# Side chains at the interface: a minibinder for a HIT domain protein

The target was a HIT (histidine triad) domain-containing protein from Amnibacterium, and the sequence used may represent a single domain of it.

Target sequence: MAERVGTEPSVFTRILRGEIPSEIVLQTDDVFVIRDIAPQAPVHLLVVPKTDAYRDVTELAAADPKLLASMVEVARTAAEQAGAADFRLVFNTGAGAGQTVFHVHAHVLAAGRRHADGAAPTGLDERTMTGGMPDGEEA

The binding site consisted mostly of loops, with contributions from helices and a strand. The design set against it was a 69-residue minibinder that presented two helices to this surface.

Starting design: PPPPSEEEIAAQRRRHDDLMYESFELEHERMESGAGGPDSPINRALRRKRRELRRARRRLLRYFRAARR

Folding the sequences together gives this model.
């Protein structure tokens, strides 16, 4: 369990409080969505619970599986609003998997919108879907 | 070399978080200013800050991994 909850607010909590400027592109009572500040795909969103009680998805799933389900539903809605029917939903668990902020969050990664002439969207290549860790990629 | 101390790790985390904060501030300034094309001063500053942030993320992850040893 995160034993020092409330010691220092995460960047995500500071954004929620309005201390750091960022557009919240979607929110519910319990979850909010922002754009990743250093995007790795044409659509790169972060889905974040408003509570800071859980460091990663394994803690969240054990303590509040309904909130986890809500995050997944919000992720789908956010992807649809961004024009993406298909997306990768990624939780990084632990520093070895590239987690740098220990306030649980999910990455939504997707290609851009389809062009008006029906041309395929650009941007989400095979490495993004199979090779890269969206948060904290290795040098 | 010895593994990094908890204080060294905390300092790298703070640096990473500060760079995230600065990146959000620059993006906000860019949006408000309506600054021009990709070579404008604000866009160059944002690209530079994002590179700094990516480097800081890699450093922080190296510190976390070294501390697990």

Binder helix 1 lay across the target's Val11, Ile15, Ile20, Pro21, Ser22 and Ile37. Helix 2 ran from the target's Ile37 and Ala38 toward its Ala95, Gly98, Thr100 and Phe102.

Every verdict on binding, like every structure, came from a prediction and not a measurement. Each round made one or two replacements in the working design, meaning the best design up to that point, and was judged against it.

## 1. R65L

The first round made the replacement R65L in helix 2, and predicted affinity rose. The binder's Arg65 had only grazed the target's Ala95, whereas Leu65 packed against it. Alanine offers a small nonpolar surface, which a compact hydrophobic side chain probably covered better than a long, flexible, charged one. Leu65 entered the working design.

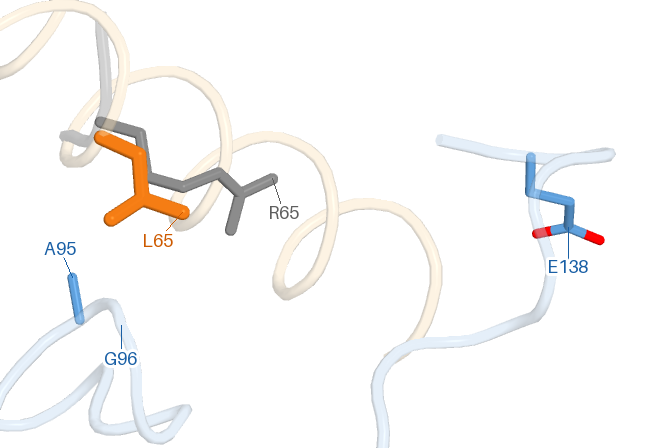
R65L, with the old side chain in gray, the new one in orange, and the target's Ala95, Gly96 and Glu138 in blue. Dashes in these pictures mark polar contacts in a single prediction; the text counts only contacts that most of the models share.

## 2. F24L

With F24L in helix 1, predicted affinity fell. The ring of the binder's Phe24 had rested among the target's Ile15, Ile20, Ser22 and Ile37. Leucine kept Ile20 and Ile37 but no longer reached Ile15 or Ser22. Hydrophobicity alone was apparently insufficient for a patch this broad, and Phe24 was retained.

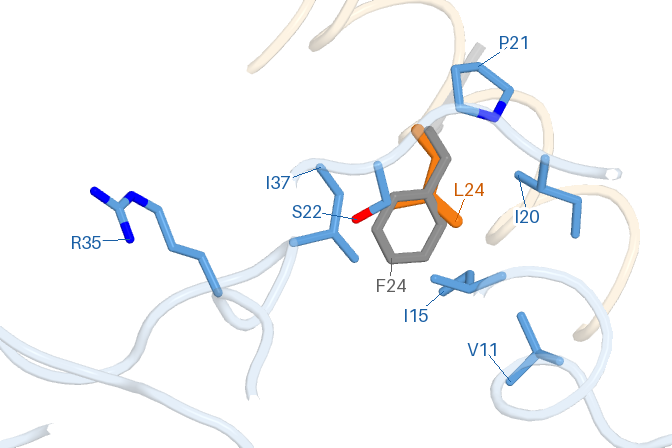
F24L among the target's Ile15, Ile20, Ser22 and Ile37.

## 3. R55D

Predicted affinity stayed about the same after R55D in helix 2. Neither arginine nor aspartate made a lasting contact with the target from this position, which probably explains why even a charge reversal mattered so little. The replacement was not carried forward.

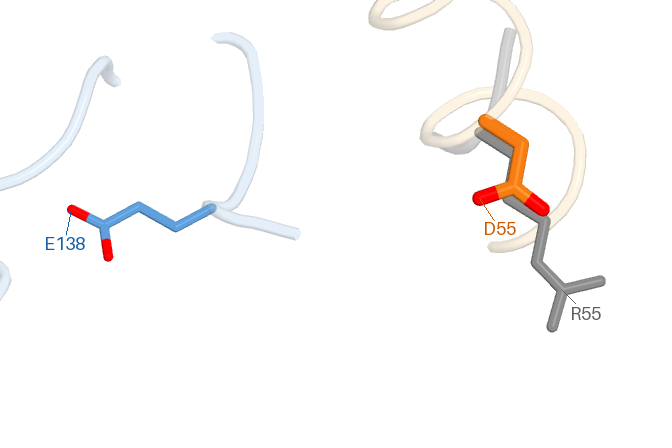
R55D, shown with the target's Glu138.

## 4. F64E

F64E, also in helix 2, made predicted affinity fall sharply. The binder's Phe64 had packed against the target's Ala95 and Phe102, and glutamate merely brushed them. A carboxylate is costly to withdraw from water, and these nonpolar side chains likely offered it little in return. The working design kept Phe64.

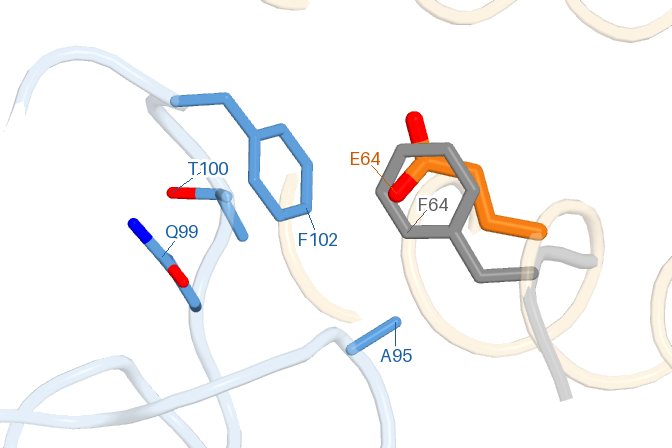
F64E beside the target's Ala95, Gln99, Thr100 and Phe102.

## 5. R57F and R68E

This round combined R57F and R68E in helix 2, and predicted affinity fell steeply. Both arginines had made only light contact, Arg57 with the target's Asp36, Ala38 and Thr100, and Arg68 with its Gly94, Ala95 and Gly96.

The variant could not be placed on the target with confidence, and such faint earlier contacts did not explain so large a loss. Making helix 2 less positive near the target's Asp36 may have contributed, but the two effects could not be separated. Both replacements were dropped.

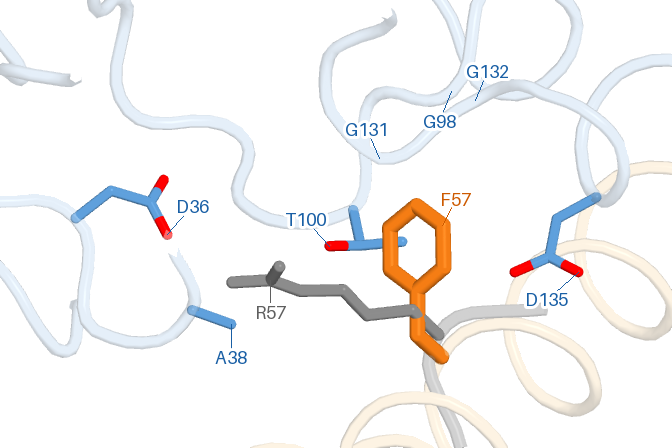
R57F with the target's Asp36, Ala38, Gly98 and Thr100.

## 6. Y21F and H28T

Together, Y21F and H28T in helix 1 left predicted affinity essentially level. The binder's Tyr21 had leaned on the target's Ile20, and Phe21 reached both Ile20 and Pro21. Meanwhile, the shorter Thr28 only skimmed the target's Pro21, against which His28 had packed. A small gain may have offset a small loss, or neither may have mattered much. The working design was unchanged.

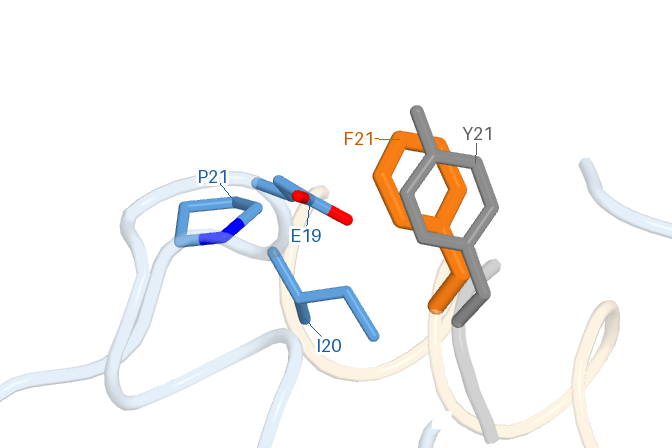
Y21F next to the target's Glu19, Ile20 and Pro21.

## 7. E25F

Predicted affinity rose with E25F in helix 1. The binder's Glu25 had touched the target's Pro21, and phenylalanine kept that contact while extending to Ile20. The ring plausibly covered more of this nonpolar stretch of loop than glutamate could. Phe25 joined Leu65 in the working design.

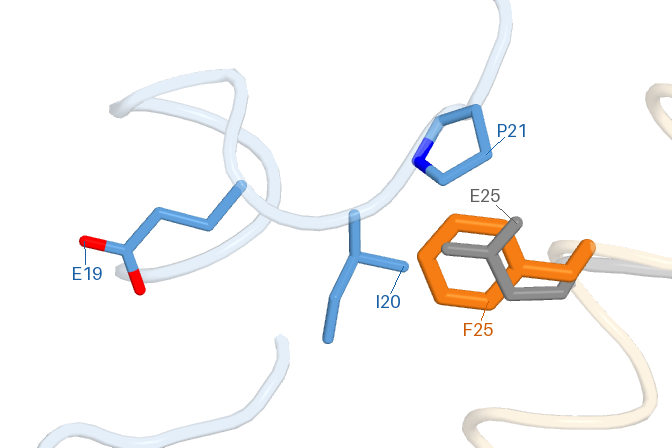
E25F alongside the target's Glu19, Ile20 and Pro21.

## 8. R13Y and F64L

R13Y in helix 1 was paired with F64L in helix 2, and predicted affinity rose. The binder's Arg13 had formed a hydrogen bond to the backbone of the target's Ala2. Tyr13 bonded to the backbone of Glu3 instead, and also packed against the target's Val5, Gly6 and Phe102. Leu64 preserved the contacts of Phe64 with the target's Ala95 and Phe102 and added Ala2 and Glu3.

Tyrosine can supply a hydrogen bond and a broad packing face at once, while leucine, unlike the glutamate of round 4, kept position 64 nonpolar. Either or both could have produced the gain, and both were carried forward.

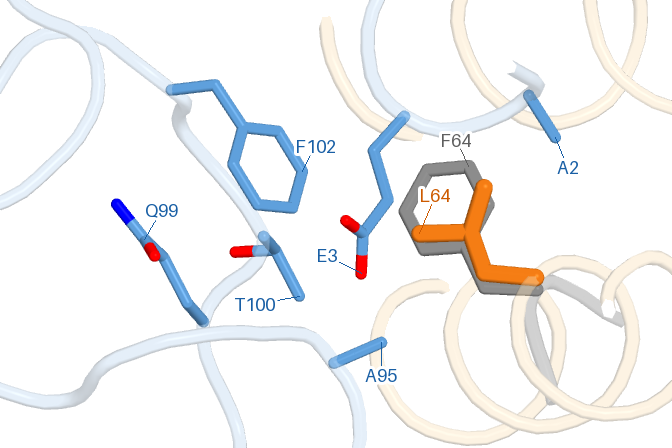
F64L with the target's Ala2, Glu3, Ala95 and Phe102.

## 9. F24Y

After F24Y, predicted affinity held roughly steady. Tyrosine met the same target residues as phenylalanine had in the working design: Val11, Ile15, Ile20, Ser22 and Ile37. Elsewhere, the binder's His16 gained contact with the target's Thr100, while Tyr13 and Leu64 lost their hold on the target's Glu3.

Taken with round 2, this suggested that the aromatic ring was what suited the patch, and that a hydroxyl brought no net benefit. Phe24 stayed.

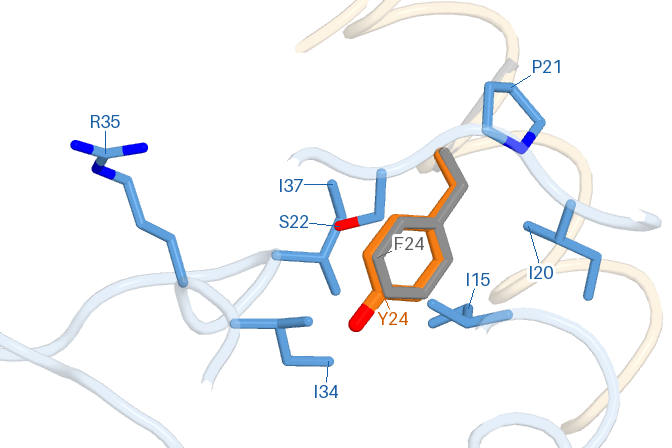
F24Y amid the target's Ile15, Ile20, Ser22, Ile34 and Ile37.

## 10. S23L

The replacement S23L in helix 1 caused a large fall in predicted affinity. The binder's small Ser23 had sat against the target's Ile37, and with leucine no reliable arrangement of the complex emerged. Crowding was a reasonable inference, since a bulkier side chain could hold the helix away from Ile37. Serine was kept.

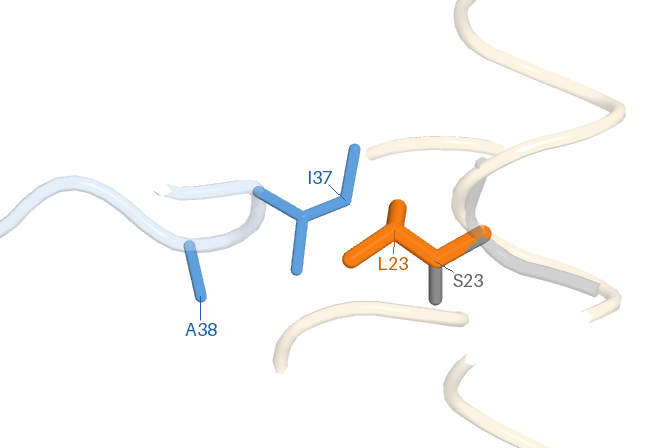
S23L laid onto the earlier design's pose, near the target's Ile37 and Ala38.

## 11. E27D and R57H

When E27D in helix 1 came together with R57H in helix 2, predicted affinity fell heavily. The binder's Glu27 had packed against the target's Ile37. In this working design, Arg57 lay on the target's Thr100 and formed a salt bridge with its Glu137.

The variant's position on the target was uncertain. Both new side chains were shorter, and histidine is mostly uncharged at neutral pH, so lost reach or lost charge could have been responsible. Neither replacement was adopted.

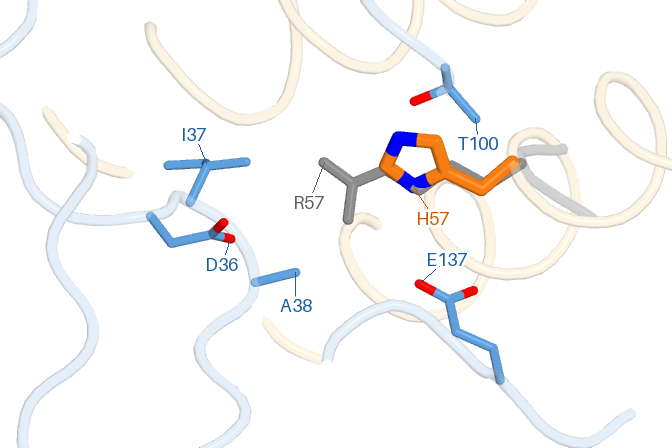
R57H superimposed on the earlier design's pose, with the target's Asp36, Thr100 and Glu137.

## 12. S23A and R58P

Predicted affinity fell a long way with S23A in helix 1 and R58P in helix 2. Ser23 had contacted the target's Ile37, and Arg58 had lain along the target's last residues, Glu137, Glu138 and Ala139. No trustworthy placement was found for the variant.

Proline lacks the backbone amide hydrogen that a helix relies on, so disruption of helix 2 was a likely cause. Alanine was not tried alone, however, and could not be cleared. Both replacements were discarded.

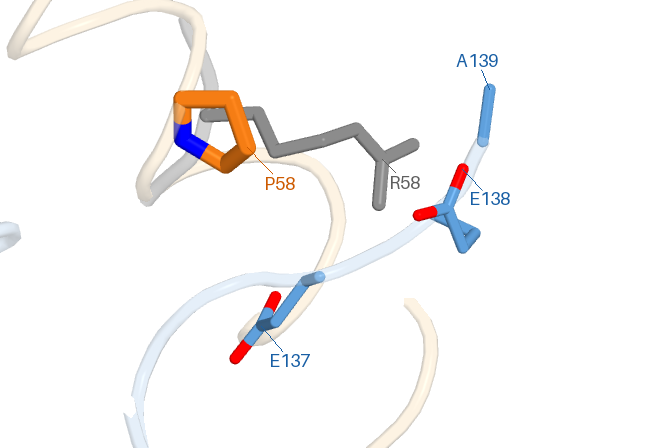
R58P laid onto the earlier design's pose, beside the target's Glu137, Glu138 and Ala139.

## 13. Y21S

Y21S in helix 1 brought a steep fall in predicted affinity. By this stage, the binder's Tyr21 packed against the target's Val11, Arg14 and Ile20 and was hydrogen-bonded to Arg14. Serine retained a hydroxyl but was probably too short to reach these partners, and the variant had no dependable binding geometry. Tyr21 remained.

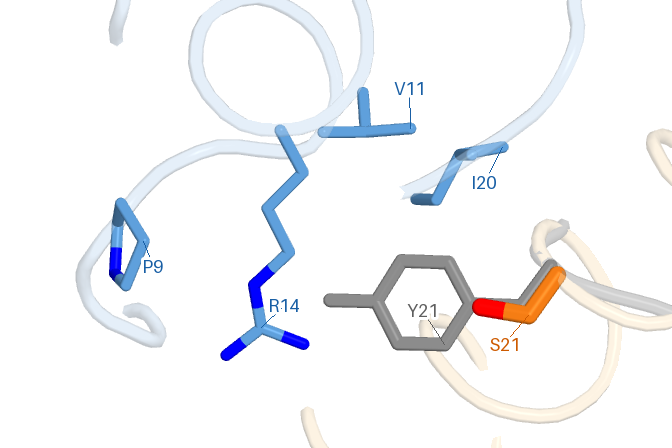
Y21S overlaid on the earlier design's pose, with the target's Pro9, Val11, Arg14 and Ile20.

## 14. Y21W

The same position next received Y21W, and predicted affinity again fell sharply. The complex was too uncertain for new contacts to be read. Tryptophan's wide, rigid ring system may have fitted poorly where tyrosine had met the target's Val11, Arg14 and Ile20. Extra hydrophobic bulk was evidently no guarantee of improvement, and the replacement was rejected.

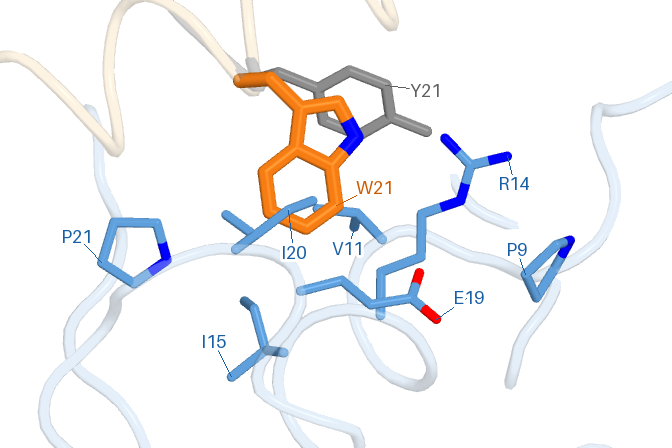
Y21W placed on the earlier design's pose, among the target's Val11, Arg14, Ile15 and Ile20.

## 15. L61H and L65V

Two helix 2 replacements, L61H and L65V, made predicted affinity fall greatly. Leu61 had fitted against the target's Ala95, Gly98 and Thr100, whereas His61 only glanced off the stretch from Ala95 to Gly98, along with Met133 and Glu137. Leu65 had covered the target's Ala95 and Gly96, but Val65 scarcely reached Gly96.

The binder's Leu64 also lost the target's Glu3 and Phe102, and Tyr13 lost its hydrogen bond to the Glu3 backbone. A new salt bridge from the binder's Arg58 to the target's Glu138 did not compensate. Together, a more polar residue and a shorter one seemed to loosen the hydrophobic face of helix 2, and both leucines were kept.

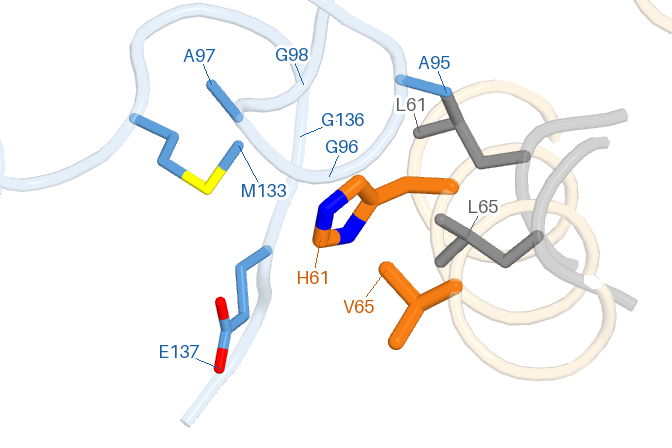
L61H and L65V with the target's Ala95 to Gly98, Met133 and Glu137.

## 16. Y21I and R58F

Combining Y21I in helix 1 with R58F in helix 2 produced a large fall in predicted affinity. The variant could not be positioned reliably. An isoleucine side chain cannot reproduce tyrosine's hydrogen bond to the target's Arg14, and phenylalanine removed a positive charge beside the target's Glu137 and Glu138. Either replacement might have done the damage, and neither was retained.

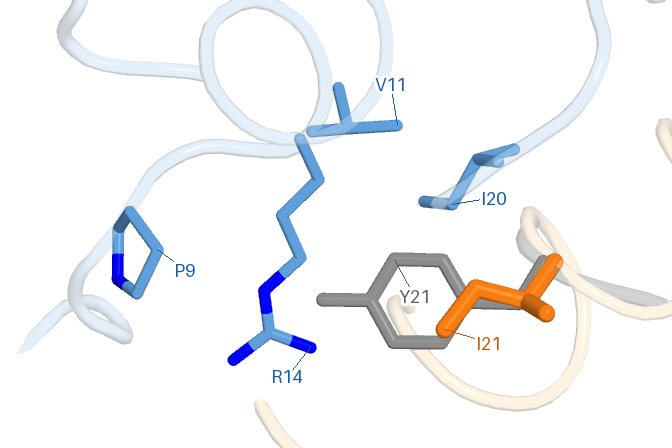
Y21I laid onto the earlier design's pose, near the target's Pro9, Val11, Arg14 and Ile20.

## 17. R50Y and L65F

With R50Y and L65F, both in helix 2, predicted affinity fell steeply. The binder's Arg50 had hydrogen-bonded to the backbone of the target's Ile37 and rested on Ala38, while Leu65 had packed against the target's Ala95 and Gly96.

No convincing complex was obtained. Tyrosine may have missed the backbone bond, or phenylalanine may have been too bulky so close to the target's main chain. The working design took neither.

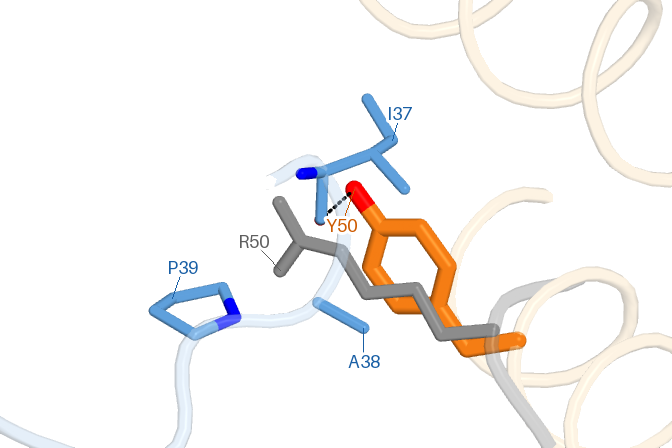
R50Y beside the target's Ile37, Ala38 and Pro39.

## 18. Y21R and F25E

This round made Y21R and F25E in helix 1, the latter restoring the starting glutamate, and predicted affinity rose. Arg21 packed against the target's Ile20 but gave up tyrosine's contacts with Val11 and Arg14, including the hydrogen bond. Glu25 touched the target's Pro21, just as Phe25 had by this stage. Elsewhere, the binder's His16 gained the target's Thr100, and contact with the target's Val11 was gained by Asp17 and lost by Phe24.

These contacts did not readily explain the improvement. Arg21 and Glu25 sat about one helical turn apart, where opposite charges can stabilize a helix, though that remained conjecture. The result did show that Tyr21 and Phe25 were dispensable in this combination. Both replacements were kept.

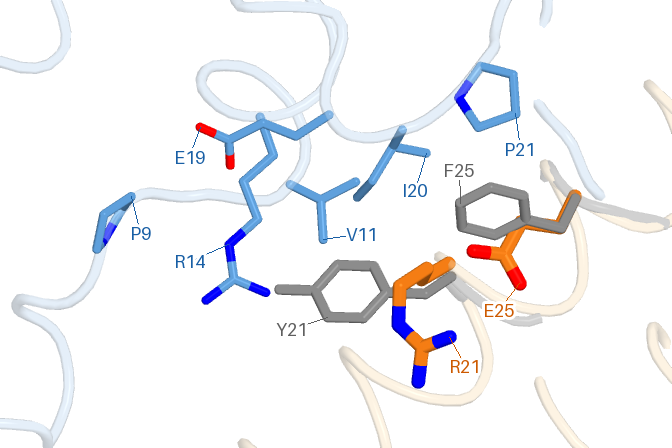
Y21R and F25E with the target's Val11, Arg14, Glu19, Ile20 and Pro21.

## The resulting design

The design from round 18 was the best overall. It differed from the start by R13Y, Y21R, F64L and R65L, its predicted affinity was far higher, and its interface was modelled with confidence.

Final sequence: PPPPSEEEIAAQYRRHDDLMRESFELEHERMESGAGGPDSPINRALRRKRRELRRARRRLLRYLLAARR

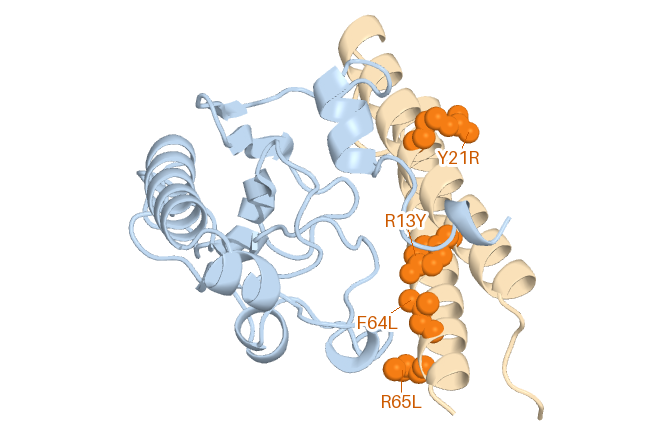
The whole final complex, with the target in pale blue, the binder in pale orange and the side chains that differ from the start as orange spheres.

## What this target wants from a binder

On helix 1, the predictions favored an aromatic ring at position 24, spanning the target's Ile15, Ile20, Ser22 and Ile37. Phenylalanine and tyrosine served about equally, and leucine less well. Beside it, position 23 did far better with a small serine than with leucine. Position 21 followed no simple size rule: tyrosine outperformed serine and tryptophan, yet the best design paired Arg21 with Glu25 over the target's Ile20 and Pro21.

On helix 2, they favored a nonpolar face, with leucines at 61, 64 and 65 covering the target's Ala95, Gly96, Gly98, Thr100 and Phe102. Tyr13, which arrived together with Leu64, also met Phe102 from helix 1. Arginines at binder positions 50, 57 and 58 seemed worth preserving, although each was replaced only alongside another residue.

The predictions argued against a negative charge at 64, extra bulk at 23, and making the leucines at 61 and 65 jointly more polar and shorter. Proline within helix 2 was probably also best avoided.